A binder for this site faces a chemical problem: the surface is made of strands and loops rich in serine, threonine and charged side chains, with only scattered hydrophobic patches. Polar groups that lose their water on binding need new partners, and the binder must supply them while covering those patches. The target is a bacterial DUF1508 domain-containing protein, or possibly one domain of it.

Target sequence: MAGWYELHKSSDGQFRFVLKAGNAETILTSELYRARSSAENGIASVQANCGADERYERKTASNGKAYFNLKAANHQVIGTSQMYASDQSRDAGIASVKSNGGSTTVKDFTEGKQAG

The starting design is a 63-residue minibinder that meets the target with its first and third helices: DPPPSKAEADFMARVMNAVLNGRRPSRRTRRRYLRLFRRMRATGSGSPTEVMMFRVVAAEIAQ

Computed backbone of the complex, before any changes:
């Protein structure tokens, strides 16, 4: 199933991306970037790193839920998962990022709202 | 101000997951989330990536 990236602009004018699985589940989300090009570079970084097991960092949140980060070779976090109820569902999330992260489809939602 | 409790952090995580998956919480839920996020920031609680995730959602729902 083909996933896709979405490029979004927050209310404060910063940019971010998400990676969606084919069922529209958000499987990875980025930080906020000041420039659109930085968010686009982040997408390219996910595409380059999503296939490598060593780039995934499994974590436990302060509430006890499981999540993961995808990291670049320089150890910067490129994207972070949602919080999962179990390690098993978190690991399914990793598999989903591996399956979908190579997508070249980018949907631009930065201008999808009615322009004032 | 105390840091958010475990139950409050669970609430924030549920709201975050819902928003990331395209759902729009009620205005009351959004206001409570934003209050808790501000408290989380003020107390320095949460790892850097937890704060980043909650900040992304805060920016999404602040309107």
């Amino acid at each position: 199933m083909a996933g896709w990236y979405e490029l979004h602009k927050s209310s404060d004018g910063q940019f971010r991306f998400v990676l969606k699985a084919g069922n529209a589940e958000t499987i990875l989300t980025s930080e906020l970037y000041r420039a659109r090009s930085s968010a686009e570079n982040g997408i390219a970084s996910v595409q380059a790193n999503c296939g490598a097991d060593e780039r995934y960092e499994r974590k436990t949140a302060s509430n006890g839920k499981a999540y993961f980060n995808l990291k670049a070779a320089n150890h910067q976090v490129i994207g972070t998962s949602q919080m999962y109820a179990s390690d098993q569902s978190r690991d399914a999330g990793i598999a989903s990022v591996k399956s979908n992260g190579g997508s070249t489809t980018v949907k631009d939602f930065t201008e999808g709202k009615q322009a004032g | 101000d105390p840091p958010p409790s475990k139950a409050e952090a669970d609430f924030m995580a549920r709201v975050m997951n819902a928003v990331l998956n395209g759902r729009r919480p009620s205005r009351r839920t959004r206001r409570r989330y934003l209050r808790l996020f501000r408290r989380m920031r003020a107390t320095g609680s949460g790892s850097p990536t937890e704060v980043m995730m909650f900040r992304v959602v805060a920016a999404e729902i602040a309107q």

All structures and binding outcomes here come from computation, not measurement. Each step mutates the running best, which at first is the starting design.

The binder's E50, on the third helix, packs against the target's A61 and S62 and hydrogen bonds to both the backbone and side chain of S62. Is E50K a predicted improvement over the running best? No, it is a step backward, and the complex cannot be modelled with confidence. Lysine donates hydrogen bonds where glutamate accepts them, so it probably cannot satisfy S62 in the same way.

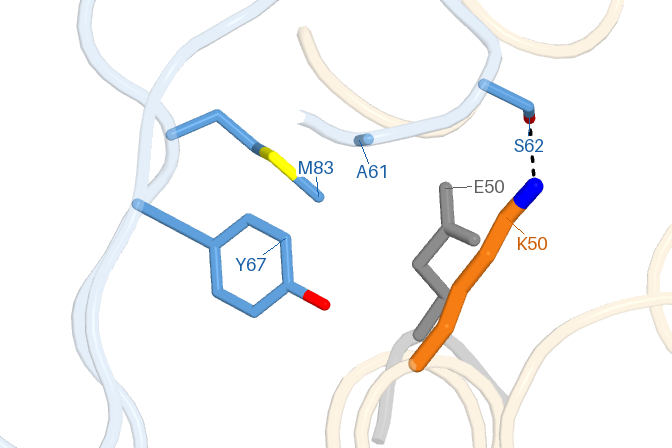
E50K near the target's A61, S62, Y67 and M83, with the old side chain gray, the new one orange and target residues blue. These views use one predicted model apiece and draw its polar contacts as dashes; the discussion ignores those that don't recur across predictions.

The binder's K6 grazes the target's N63, its N17 packs on the target's Q82 and bonds to the M83 backbone, and its M53 rests on the target's Y67 and T80. Does K6H/N17I/M53Q leave predicted affinity intact? No, it drops, and no reliable pose emerges. Isoleucine gives up a hydrogen bond and glutamine makes a packing residue polar, but this step cannot separate their effects.

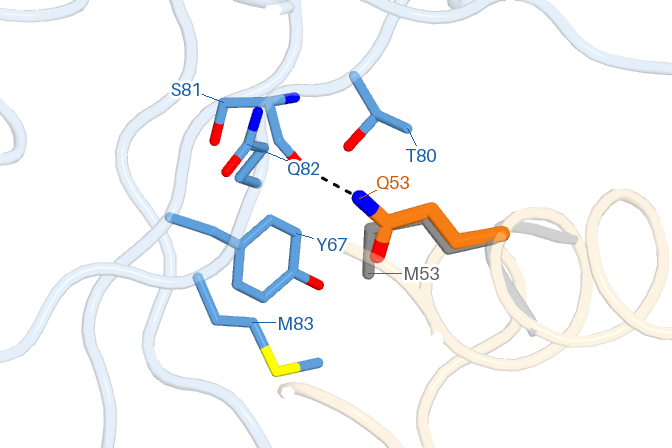
M53Q with the target's Y67, T80, S81, Q82 and M83.

Suppose K6S/N17F/V56L were present, changing the binder residues beside the target's N63 and Q82 along with V56, which packs on the target's R16 and E31. Would the binder be predicted to bind more poorly? Yes, far more poorly, with its placement uncertain. An aromatic ring cannot reproduce the hydrogen bond of N17, though the other mutations may contribute.

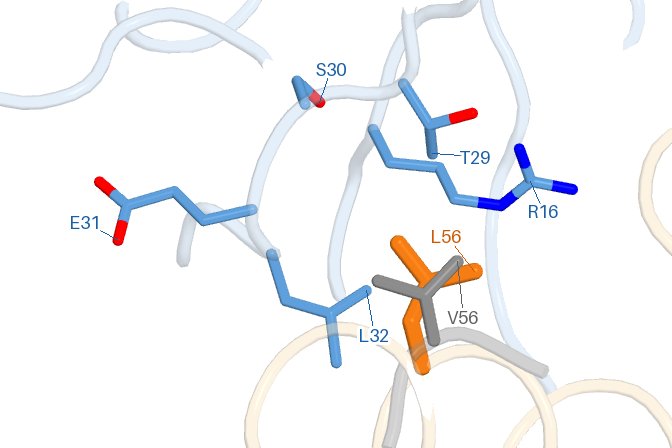
V56L with the target's R16, T29, S30, E31 and L32.

The binder's L20 packs on the target's T26, T29 and Q82, and its backbone bonds to T26. Is K6E/L20F/E50P, which also alters the contacts with the target's N63 and S62, a predicted improvement? No, it is a large step backward, without a dependable model. Proline removes the bonding side chain and may distort the helix, while phenylalanine may crowd its neighbors; neither is isolated here.

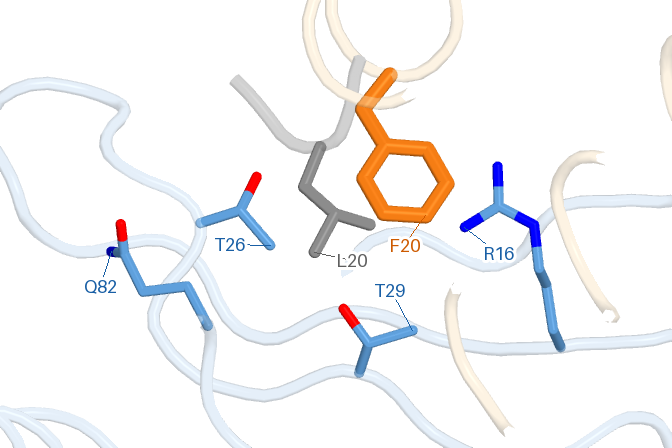
L20F with the target's R16, T26, T29 and Q82.

The binder's D10 hydrogen bonds to the target's N63. Does D10Q preserve the computed affinity? No, affinity falls, and the pose becomes uncertain. Glutamine can still form hydrogen bonds, so its extra length or missing charge may be the trouble, particularly with the target's K65 nearby.

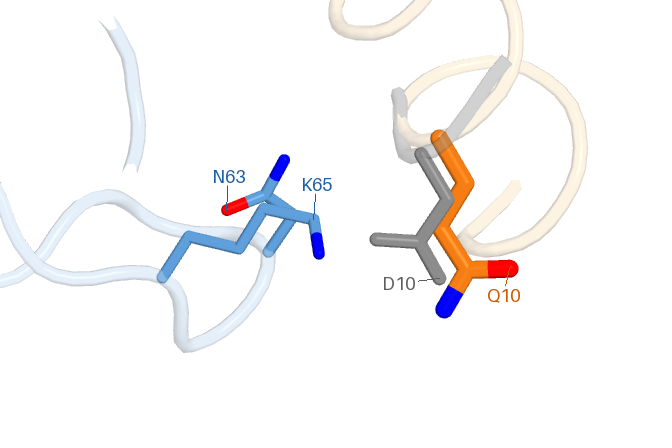
D10Q with the target's N63 and K65.

The binder's A9 brushes the target's N63, A13 lies against the target's M83, and E50 holds the target's S62. With A9N/A13Q/E50K, would we expect a poorer binder? Yes, a much poorer one, with no trustworthy pose. E50K alone does less damage, which suggests that one or both of the larger polar replacements for alanine add to the cost.

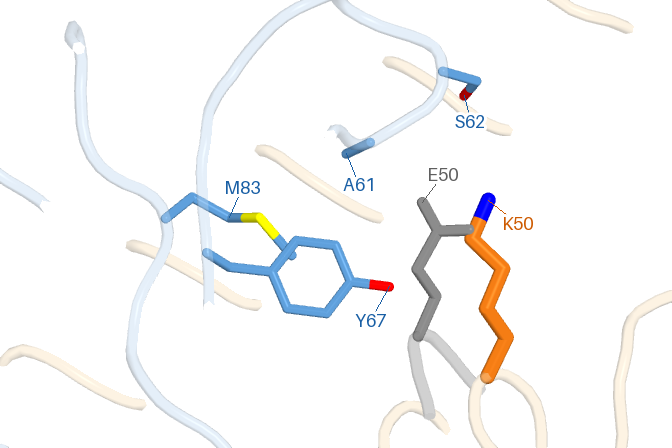
E50K with the target's A61, S62, Y67 and M83.

Is N17I by itself, at the binder position that touches the target's Q82 and bonds to the M83 backbone, a predicted improvement? No, it is a step backward, and the model cannot settle on an arrangement. Isoleucine is close to asparagine in size but has no amide, so the likely loss is the partner for that backbone group.

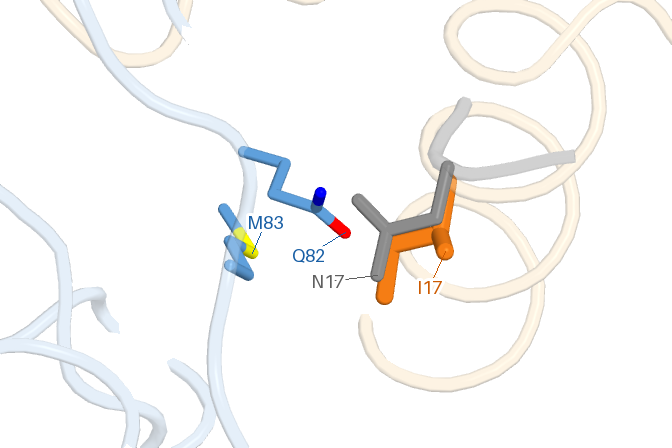
N17I with the target's Q82 and M83.

The binder's last residue, Q63, packs on the target's S11. Does predicted affinity survive A13L/E50W/Q63D, which also changes the contacts with the target's M83 and S62? No, it falls sharply, leaving no credible pose. Added bulk at positions 13 and 50 and the loss of the glutamate are plausible causes, but their shares are unknown.

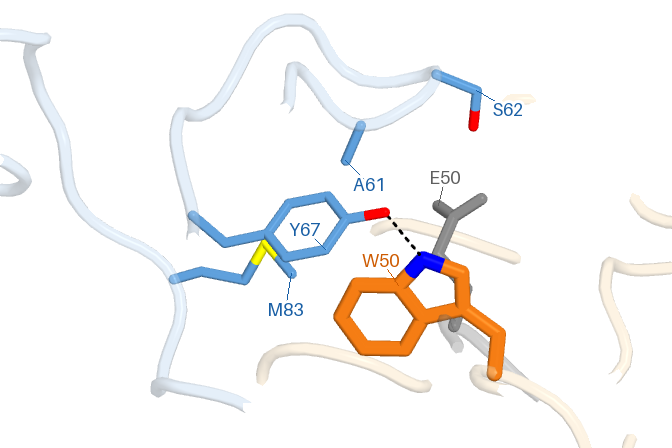
E50W with the target's A61, S62, Y67 and M83.

Suppose A9F put a large ring where the binder's alanine only skims the target's N63. Would predicted binding weaken? No, it stays about as good as before. F9 packs on the target's S62, but the binder loses the contacts of A13 with the target's M83, M16 with Q82 and A59 with S11. Gain and losses may cancel, and the mutation is not kept.

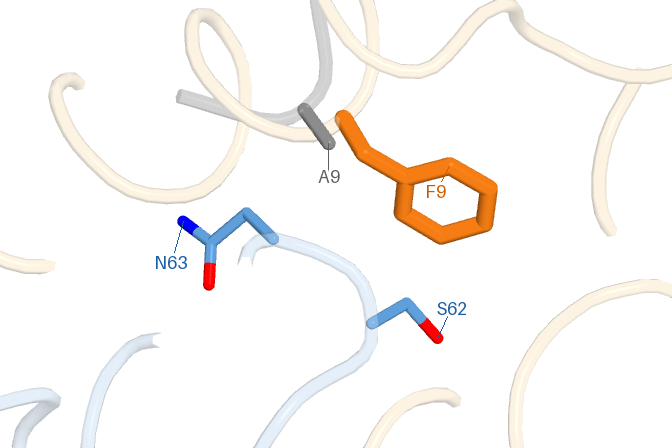
A9F with the target's S62 and N63.

The backbone of the binder's A59 bonds to the target's S11, and its E60 forms a salt bridge with the target's R16. Is E50H/A59S/E60L, which also replaces the partner of the target's S62, an improvement in the prediction? No, it is a setback, with no firm placement. Removing both acidic side chains probably matters, though no mutation here is tested alone.

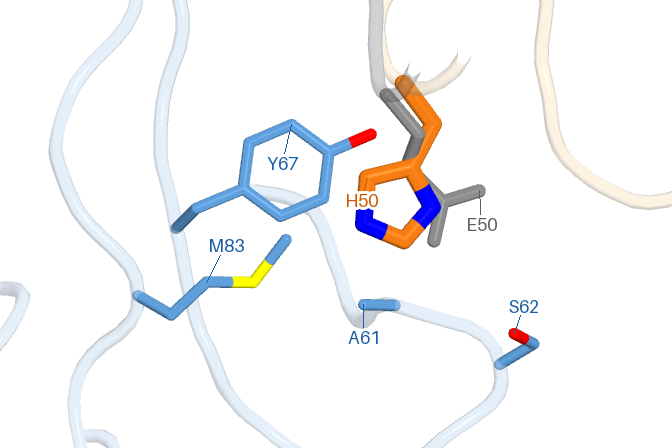
E50H with the target's A61, S62, Y67 and M83.

Does K6H/A13P/M53V, at binder positions touching the target's N63, M83, and Y67 and T80 respectively, leave expected affinity intact? No, it declines, and the complex is poorly defined. Proline may disrupt the first helix, and valine lacks the reach of methionine; either could be responsible, as could the histidine.

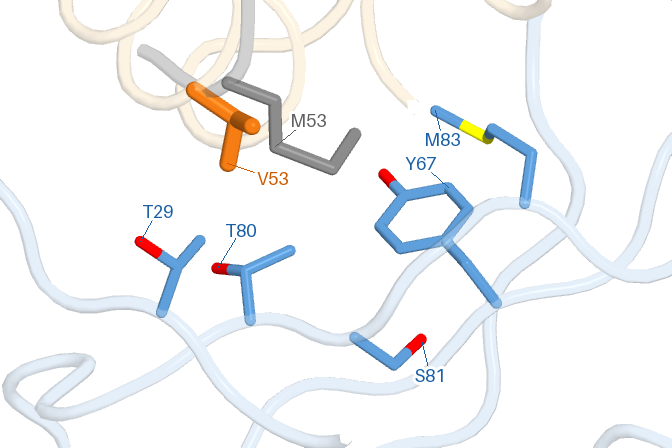
M53V with the target's T29, Y67, T80, S81 and M83.

Suppose E50V placed a small hydrophobic side chain where the binder's glutamate meets the target's A61 and S62. Would the modelled binding be poorer? Yes, and again no pose is reliable. Since neutral valine loses ground as lysine does, the cause is probably the missing carboxylate and its hydrogen bonds, rather than just an added positive charge.

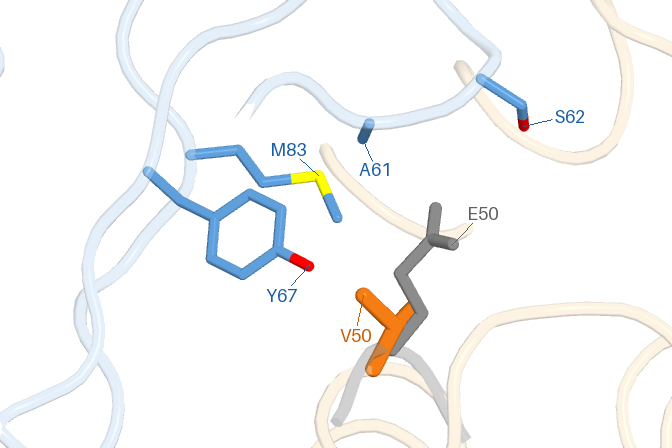
E50V with the target's A61, S62, Y67 and M83.

The binder's N17 touches the target's Q82 and M83, L20 touches T26, T29 and Q82, and V56 touches R16 and E31. Is the chemically conservative N17S/L20I/V56I a predicted improvement? No, it is far behind the running best, with an unresolved pose. Serine may be too short to bond, and isoleucine branches differently from leucine, but the result cannot convict any one mutation.

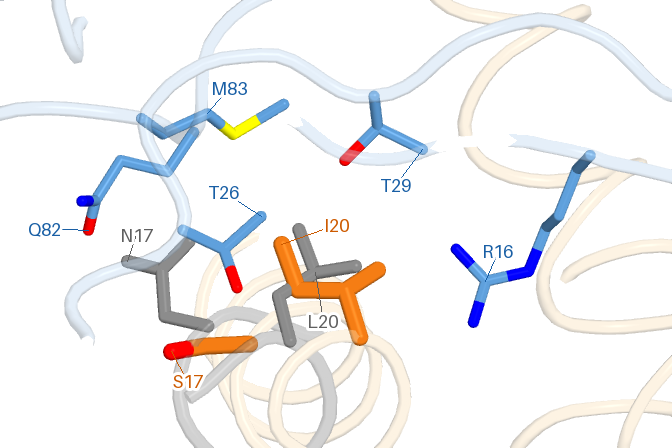
L20I and N17S with the target's R16, T26, T29, Q82 and M83.

The binder's M16 packs on the target's Q82 and M83. Does M16E maintain the predicted affinity? No, it drops steeply, and no convincing complex forms in the model. The likely reason is that a flexible hydrophobic contact becomes a charge that is costly to strip of water.

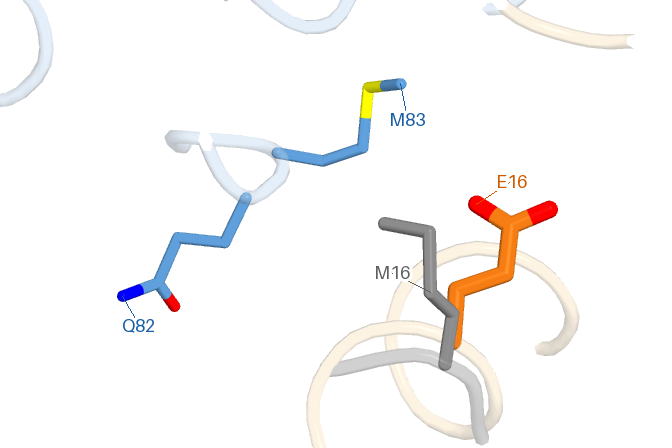
M16E with the target's Q82 and M83.

Suppose K6R/A9G/A59L were present, changing both binder residues that graze the target's N63 and the alanine whose backbone bonds to the target's S11. Would predicted binding suffer? No, it becomes far better, and this variant is the new running best.

R6 bonds to the backbone of the target's N63, and the G9 backbone also bonds to N63. L59 keeps the S11 bond and packs on the target's S10, D12 and L32. Elsewhere, the binder's D10 trades N63 for a salt bridge with the target's K65, and A13 also reaches K65. The binder's M53 shifts from the target's Y67 to T29, which L20 leaves. Glycine may let the helix approach more closely while arginine and leucine secure opposite ends of the site, but the credit belongs to the set.

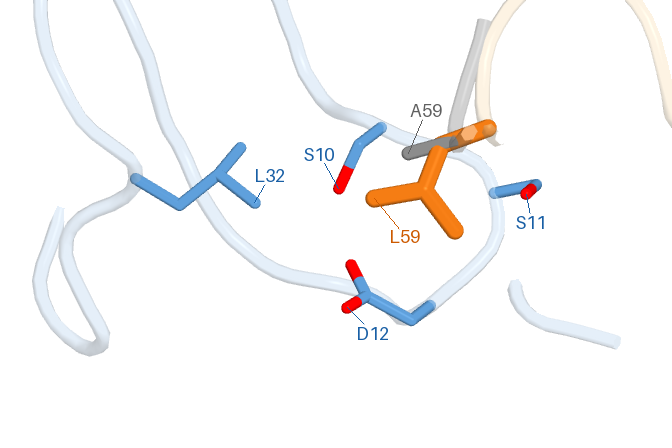
A59L with the target's S10, S11, D12 and L32.

The binder's R6 now bonds to the backbone of the target's N63. Is R6H a predicted improvement over this running best? No, it is a step backward. H6 keeps the bond and also packs on N63, so the contacts do not explain the loss. Arginine's length or charge may matter.

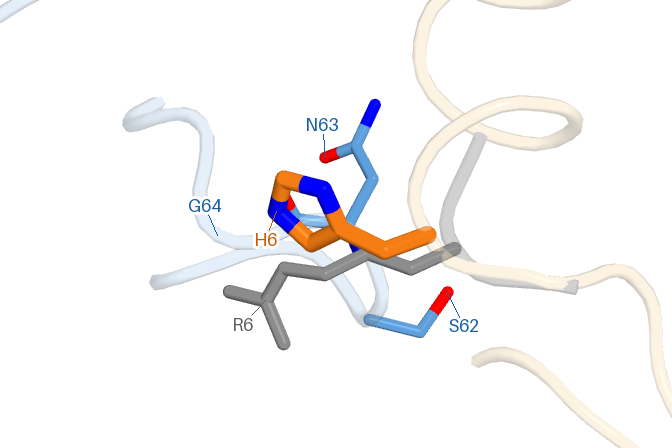
R6H with the target's S62, N63 and G64.

The binder's L20 packs on the target's T26 and Q82, with a backbone bond to T26. Does L20H leave computed affinity intact? No, it drops greatly. H20 retains T26 but loses Q82, and the neighboring binder residue N21 loses its bond to the T26 backbone. The binder's S47 and T49 stop bonding to the target's Y67, although T49 and M53 gain packing. A flat, polar ring probably fits this spot less well than leucine.

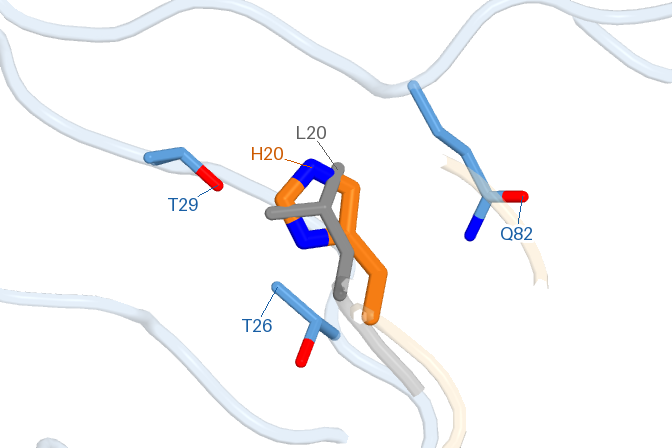
L20H with the target's T26, T29 and Q82.

In the running best, the binder's V56 packs on the target's R16 and L32. Suppose V56I were present: would we predict a poorer binder? No, a better one, and the mutation is kept. I56 touches the same residues, while the binder's T49 gains the target's T80 and leaves V77, and the bonds from S47 and T49 to Y67 disappear. The contacts give no clear explanation, though an extra methyl group may fill the space more snugly. V56I also appeared in an earlier losing trio, a reminder that a group's result need not apply to each member.

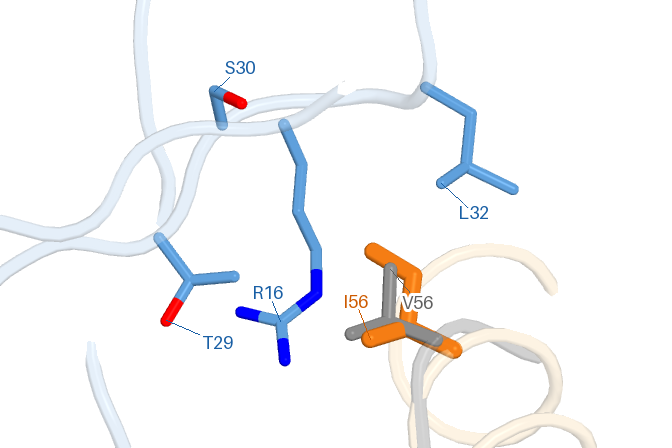
V56I with the target's R16, T29, S30 and L32.

The best design overall carries K6R/A9G/V56I/A59L and is predicted to bind far better than the start, with a confidently modelled interface: DPPPSRAEGDFMARVMNAVLNGRRPSRRTRRRYLRLFRRMRATGSGSPTEVMMFRIVALEIAQ

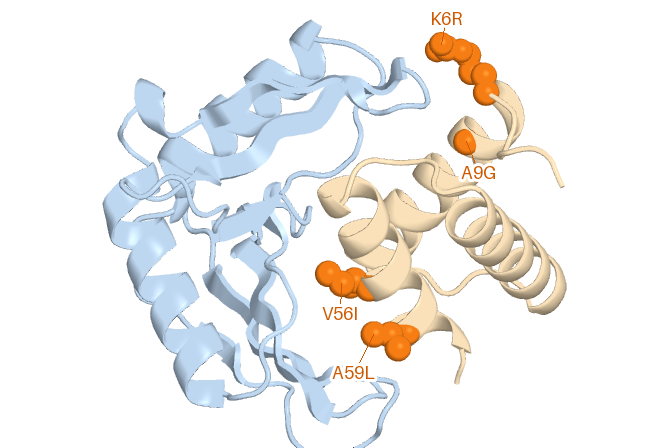
The final complex, with the target pale blue, the binder pale orange and side chains that differ from the start as orange spheres.

The predictions favor a binder that pairs precise polar contacts with well-fitted hydrophobic ones. On the first helix, they favor arginine at 6 by the target's N63, methionine at 16 against Q82 and M83, asparagine at 17 for the M83 backbone, and leucine at 20 against T26 and Q82. Glycine at 9 belongs to the winning combination, though that position also tolerates phenylalanine in the starting design. Aspartate at 10 is preferred to glutamine there, but has no clear contact in the final model.

On the third helix, they favor glutamate at 50 for the target's S62, isoleucine at 56 against R16 and L32, and, as part of the same winning combination, leucine at 59 by S10 and D12. The binder's A13, M53 and E60 are changed only in losing combinations, so the case for keeping them is weaker. The changes the predictions most clearly discourage are a charge in place of M16, histidine at 6 or 20, and side chains at 17 or 50 that give up the hydrogen bonds to the target's backbone.